Design review of a minibinder for a Vibrio S24 family peptidase

Target, the peptidase or possibly one domain of it: SAGGGFINEDGESIMVSSHFLPLLNSVRVETLIALRVHGDSMEPAISDEGIVFIDTADKKIIDGKVYVYKQADVLRVKRLEYSVNGLVIKSFNDRYSDERISKKDFDDFCVIGRVIYSINKL

Starting binder, 66 residues: SLNPEIEDLIRQMSPDQVRRSIEVVKVIIKQLRRIRAESSDDGAEYIDRLISFFEKLKRALQRQLQ

Here is the predicted structure of the unmutated complex.
Amino acid sequence: SAGGGFINEDGESIMVSSHFLPLLNSVRVETLIALRVHGDSMEPAISDEGIVFIDTADKKIIDGKVYVYKQADVLRVKRLEYSVNGLVIKSFNDRYSDERISKKDFDDFCVIGRVIYSINKL
Amino acid sequence: SLNPEIEDLIRQMSPDQVRRSIEVVKVIIKQLRRIRAESSDDGAEYIDRLISFFEKLKRALQRQLQ
Repeated sequence: SAGGGFINEDGESIMVSSHFLPLLNSVRVETLIALRVHGDSMEPAISDEGIVFIDTADKKIIDGKVYVYKQADVLRVKRLEYSVNGLVIKSFNDRYSDERISKKDFDDFCVIGRVIYSINKL
Repeated sequence: SLNPEIEDLIRQMSPDQVRRSIEVVKVIIKQLRRIRAESSDDGAEYIDRLISFFEKLKRALQRQLQ
């Protein structure tokens, strides 16, 4: 499983994947930001109250990758992909429907960066 | 101390990889401390545990350079 450290909390632990140490060698320190996640739309992959690390220099949308973006002054964490008429915003949590942003609404939409790692609250 | 699996991975790293990892971990700690300062009492313990983990990781990486 994950090669990482454990921090126990009533039998729970913070899992750090075996990819974490190699990931550190590819991270751009100048553009790395951490953010706390609020809400459950990306569970189980990214937990409510978990921490995401993003590379703010990496703003090119690659289908299926996870991004932090700003829309109408609200920051959100979602999967993004291109569609014929714009973008599809996807949640990992099946309780949440896909959202669509048409090309004409792109001015209200700003990618902040790609999520490169997350640490879930257990 | 750290999970032995992590310590084994550190032992396999080159000095350049260790130095770069220390730089990244320092930034991670800085970012977590910013989040900690913005946090209410709810959730502060979780952030404190994360900071503690990364401080231990930083020390282990620093020891590898000795």

The site combined a largely nonpolar stretch of target strands, including Ile14, Ile51, Phe53 and Ile119, with a helical patch around Phe20, Leu21 and Leu24. Arg36 and Glu49 supplied nearby charges. The binder lay against it mainly through its second and third helices. All structures and binding outcomes here were computed, not measured.

Candidate 1. Phenylalanine in place of the binder's Tyr46, with leucine in place of Ile47, was predicted to benefit binding. The ring gave up hydrogen bonds to the target backbone from Ile119 to Lys121 but rested against Asn120 and Lys121. Leu47 kept the target's Ile51 and left Arg36. Those hydrogen bonds were apparently dispensable, and the pair became the current lead.

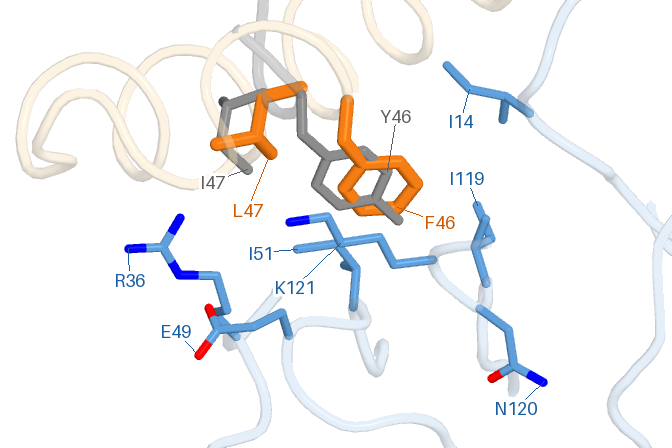
Phenylalanine in place of Tyr46 and leucine in place of Ile47 near target Ile51, Asn120 and Lys121, with old side chains gray, new ones orange and target residues blue. Only one of the repeated predictions is pictured each time, with dashes for its possible hydrogen bonds; the description keeps to bonds found in a majority of the models.

Candidate 2. Tyrosine went in place of the binder's Phe46 and lysine in place of Leu47, and predicted affinity worsened sharply. Tyr46 regained backbone hydrogen bonds, but Lys47 traded packing on the target's Ile51 for a position near its positive Arg36. The binder's Asp42 also approached the target's Glu49, so charge repulsion probably contributed.

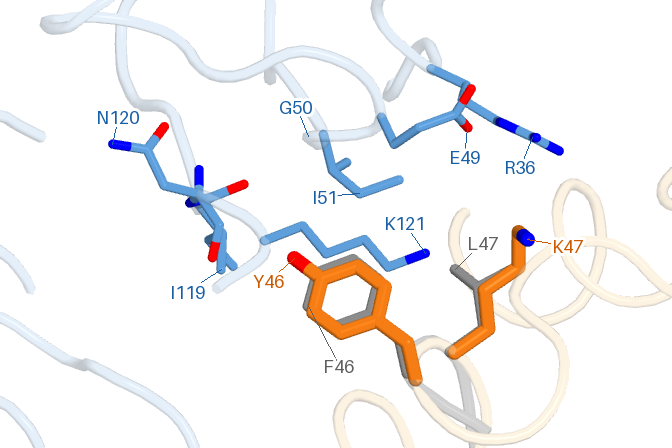
Tyrosine in place of Phe46 and lysine in place of Leu47, near target Arg36, Ile51 and Lys121.

Candidate 3. With leucine in place of the binder's Asn3 and threonine in place of Ile28, the computed verdict was severe impairment. Leu3 lost a hydrogen bond involving the backbone and only grazed the target. Thr28 kept the target's Phe53 and hydrogen-bonded to Tyr117, but lost Phe20. A small polar residue plausibly suited this aromatic patch poorly.

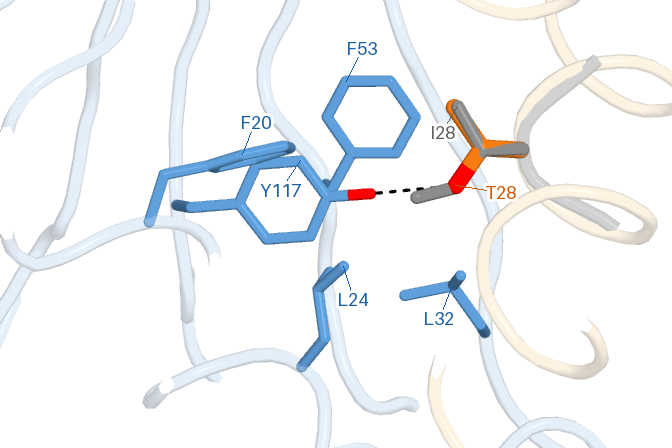
Threonine in place of Ile28, near target Phe20, Phe53 and Tyr117.

Candidate 4. With glutamate in place of the binder's Gln17 and leucine in place of Ile28, the modelled association seemed to hold. Glu17 still met the target's Asn25, while Leu28 kept Phe20 and Phe53 and added Leu32. Either bulky aliphatic side chain appeared to fit, and the current lead stayed.

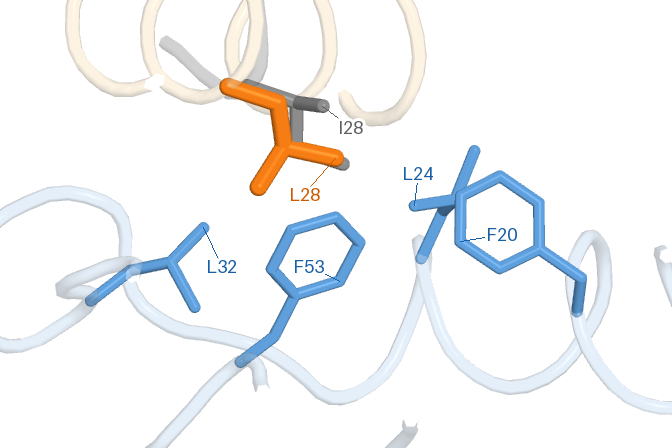
Leucine in place of Ile28, near target Phe20, Leu32 and Phe53.

Candidate 5. Phenylalanine in place of the binder's Leu2, with glutamine in place of Leu9, was estimated to boost binding. Phe2 had no lasting target contact, and Gln9 leaned on the target's Leu21 as leucine had. The binder's Ser21 gained a hydrogen bond to the target's Asn25, but the contacts did not clearly explain the gain. Both changes entered the current lead.

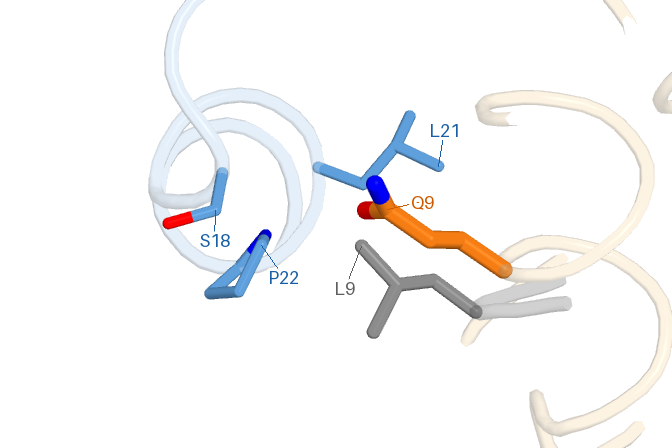
Glutamine in place of Leu9, near target Ser18, Leu21 and Pro22.

Candidate 6. Alanine in place of the binder's Ser21, with asparagine in place of Arg49, was neutral for predicted binding. Ala21 stayed against the target's Leu24 without the hydrogen bond to Asn25, and Asn49 kept the target's Gly11 but not Ile7. Neither lost contact seemed essential. The changes were not kept.

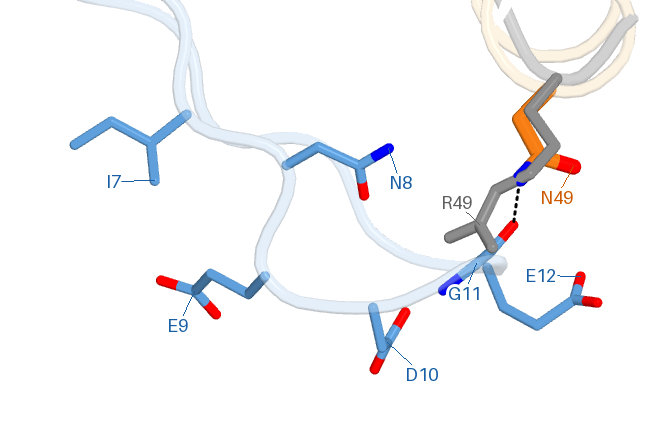
Asparagine in place of Arg49, near target Ile7 and Gly11.

Candidate 7. Leucine went in place of the binder's Gln17 and isoleucine in place of Phe46, and predicted affinity fell steeply. Leu17 still touched the target's Asn25, though the binder's Ser21 lost its bond there. Ile46 kept the target's Lys121 and reached Ile14, but left Ile7 and Asn120. A short branched chain may have been a poor substitute for the flat ring.

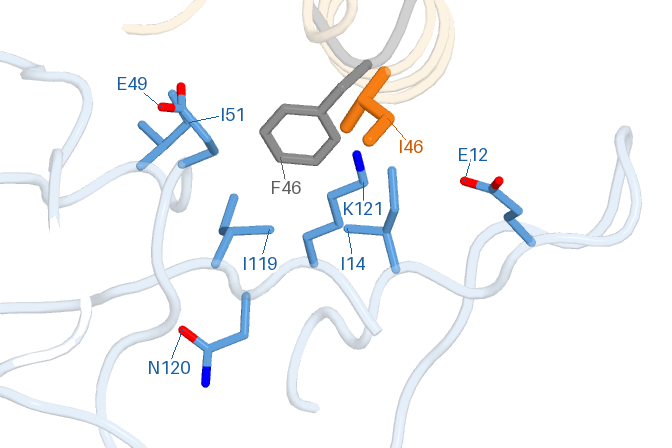
Isoleucine in place of Phe46, near target Ile14, Asn120 and Lys121.

Candidate 8. For serine in place of the binder's Lys30, arginine in place of Gln31 and tyrosine in place of Phe46, the computed verdict was major impairment. Position 30 stayed clear of the target. Arg31 hydrogen-bonded to the target's Leu32 backbone but lost glutamine's packing on Ile33 and Ala34 and its bond to the Ala34 backbone. The binder's Arg34 lost its bond there too. Tyr46 recovered its backbone bonds, which may not have offset the loosened grip on that strand.

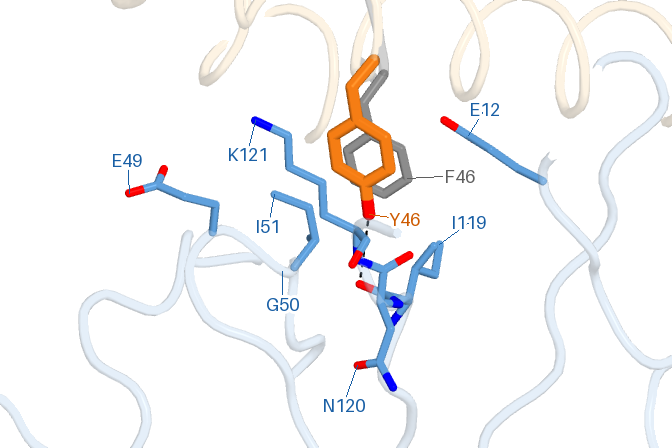
Tyrosine in place of Phe46, near target Ile119, Asn120 and Lys121.

Candidate 9. With threonine in place of the binder's Gln17 and serine in place of Arg49, the modelled association appeared unchanged. Thr17 remained against the target's Asn25. Ser49 left the target's Ile7 and Gly11 and only brushed Asn8, again suggesting that arginine contributed little. The current lead stood.

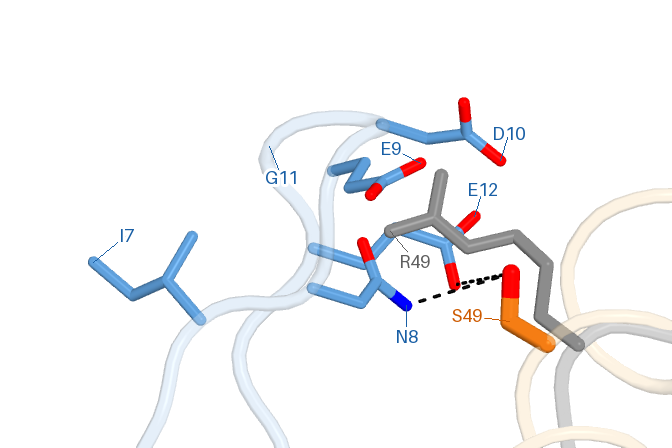
Serine in place of Arg49, near target Ile7, Asn8 and Gly11.

Candidate 10. Lysine in place of the binder's Leu32, with tyrosine in place of Ser39, was estimated to diminish binding greatly. Leu32 had packed against the target's Ile51, and Ser39 had hydrogen-bonded to Arg36. The new complex could not be placed reliably, so a buried charge or a crowding ring remained only possible causes.

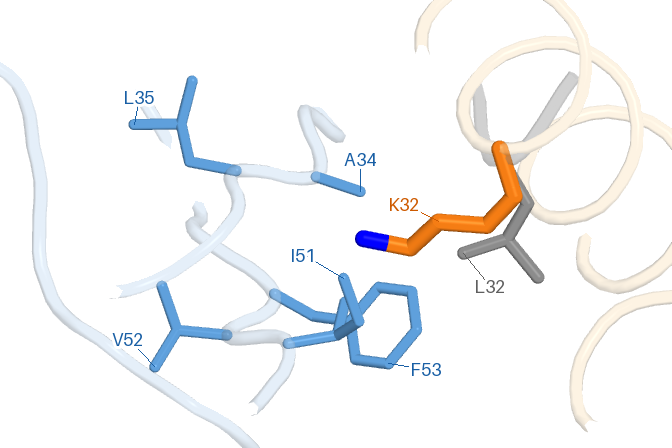
Lysine in place of Leu32, overlaid on the earlier design's pose, near target Leu35, Ile51 and Phe53.

Candidate 11. Glutamate in place of the binder's Asp8, with glutamine in place of Phe46, was detrimental to predicted binding. Position 8 had no stable target contact either way. Gln46 kept only the target's Lys121, losing Ile7 and Asn120, so removal of the ring was the likelier cause.

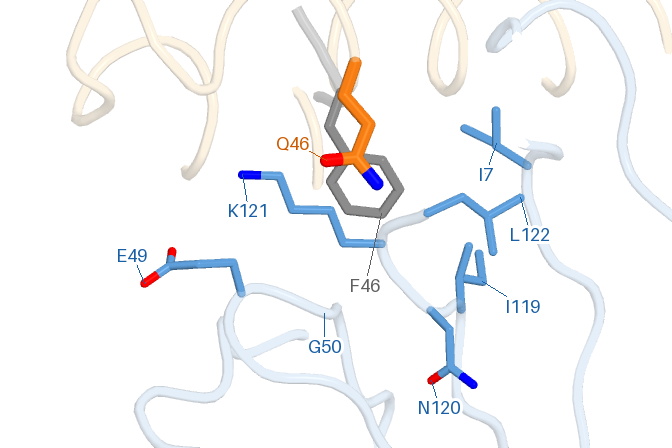
Glutamine in place of Phe46, near target Ile7, Asn120 and Lys121.

Candidate 12. Glutamine went in place of the binder's Asn3 and leucine in place of Ser21, and predicted affinity was maintained. Gln3 reached the target's Met15 and hydrogen-bonded to the Val16 backbone. The new leucine packed against the target's Leu21 and Leu24, but the binder's positions 17 and 21 both lost Asn25. Gains and losses perhaps cancelled, and neither change was kept.

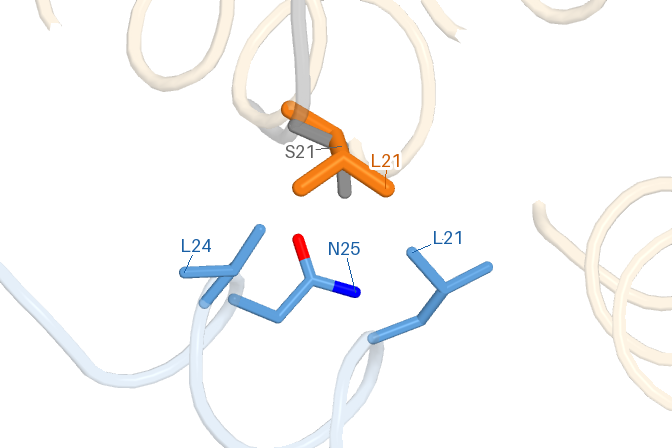
Leucine in place of Ser21, near target Leu21, Leu24 and Asn25.

Candidate 13. For lysine in place of the binder's Arg20, arginine in place of Glu45 and leucine in place of Phe54, the computed verdict was improvement. Lys20 kept the target's Asn25 and added a hydrogen bond to the Val27 backbone. Position 45 stayed off the target, and Leu54 kept the target's Phe20 while losing Ile119. The second helix gained contacts at the target's Val29 and Leu32 and shed some at Ala34, suggesting that it had resettled. No single change could be credited, and all three joined the current lead.

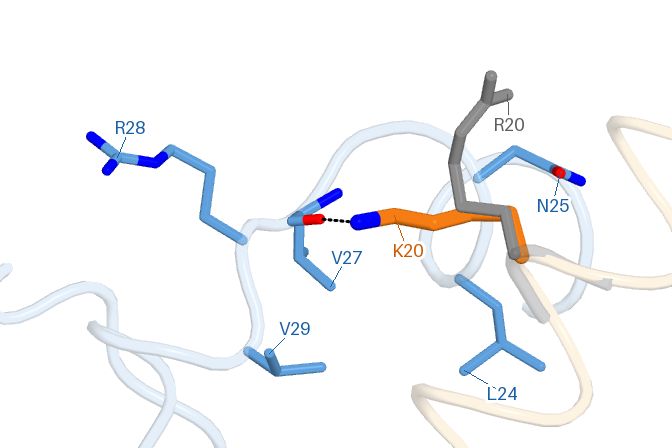
Lysine in place of Arg20, near target Asn25 and Val27.

Candidate 14. With arginine in place of the binder's Phe2 and leucine in place of Glu5, the modelled association seemed to hold steady. Arg2 lost the contact that Phe2 had by then made with the target's Phe6, while the binder's Asn3 picked it up and Leu5 settled on the target's Gly4. This edge appeared tolerant, and the current lead stayed.

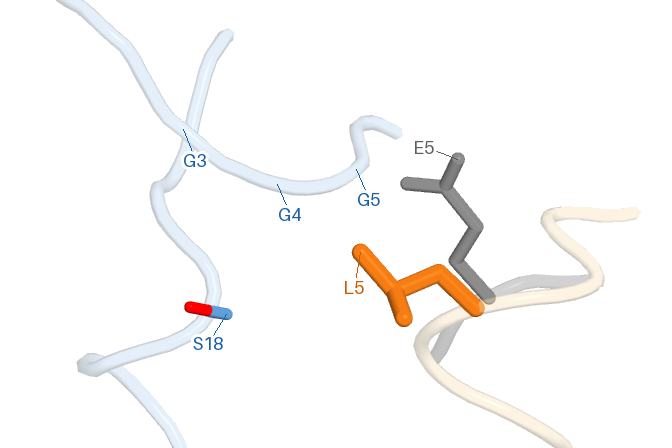
Leucine in place of Glu5, near target Gly4 and Gly5.

Candidate 15. Threonine in place of the binder's Asn3, with methionine in place of Leu50, was estimated to diminish binding. Thr3 added packing and backbone pairing around the target's Gly5. Met50 kept the target's Ile51 and Ile119 but lost Ile14, and the binder's Leu57 left the target's Phe20. Poorer central packing probably outweighed the gains at the edge.

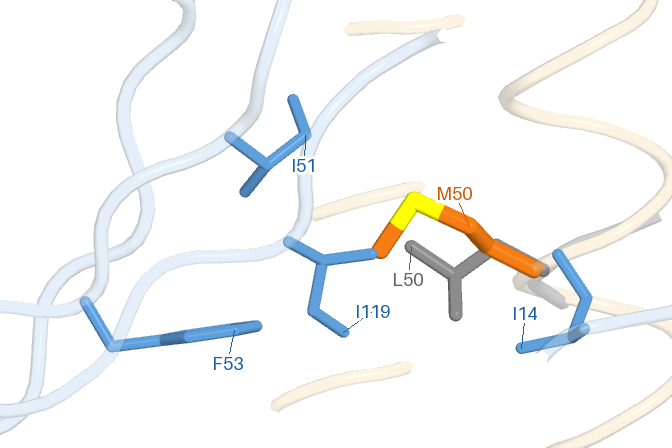
Methionine in place of Leu50, near target Ile14, Ile51 and Ile119.

Candidate 16. Glycine in place of the binder's Ile6, leucine in place of Glu23 and methionine in place of Phe46 were together detrimental to predicted binding. Gly6 lost light contact with the target's Val16 and Leu21, and Leu23 kept Val29. Met46 held the target's Ile119 and Lys121 but not Ile14, Gly50 or Asn120, which the ring had covered in the current lead. Glycine may also have loosened the first helix.

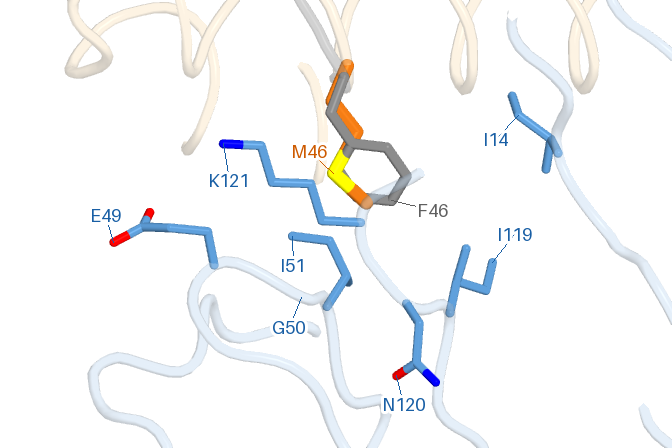
Methionine in place of Phe46, near target Ile14, Gly50, Ile119, Asn120 and Lys121.

The best design was candidate 13, which carried Phe2, Gln9, Lys20, Arg45, Phe46, Leu47 and Leu54. It was predicted to bind far better than the starting binder, with a confidently modelled interface.

Final binder: SFNPEIEDQIRQMSPDQVRKSIEVVKVIIKQLRRIRAESSDDGARFLDRLISFLEKLKRALQRQLQ

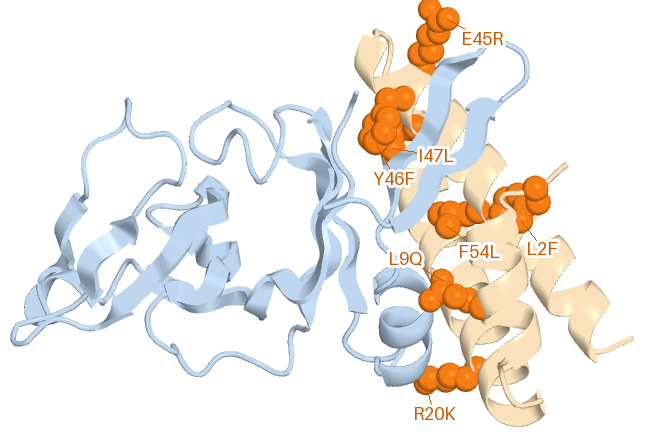
The whole final complex, with the target pale blue, the binder pale orange and side chains that differ from the start as orange spheres.

The predictions favored a nonpolar core, although changes always came in groups and individual preferences were inferred. On the binder, that meant phenylalanine at 46, by the target's Ile119 to Lys121; leucine at 32, 47 and 50, around the target's Ile51; and isoleucine or leucine at 28, against the target's Phe53. The binder's Leu54 and Leu57 covered the target's Phe20. Around this core, the binder's Lys20 and Gln31 hydrogen-bonded to exposed target backbone, and its Ser39 to the target's Arg36. Binder positions 2, 21 and 49 accepted varied side chains, and 17 accepted other polar ones.

The predictions disfavored candidates with lysine at binder position 32 or 47, threonine at 28, arginine at 31 or methionine at 50, and every candidate that replaced Phe46. Added hydrogen bonds did not appear to repay lost packing in the core.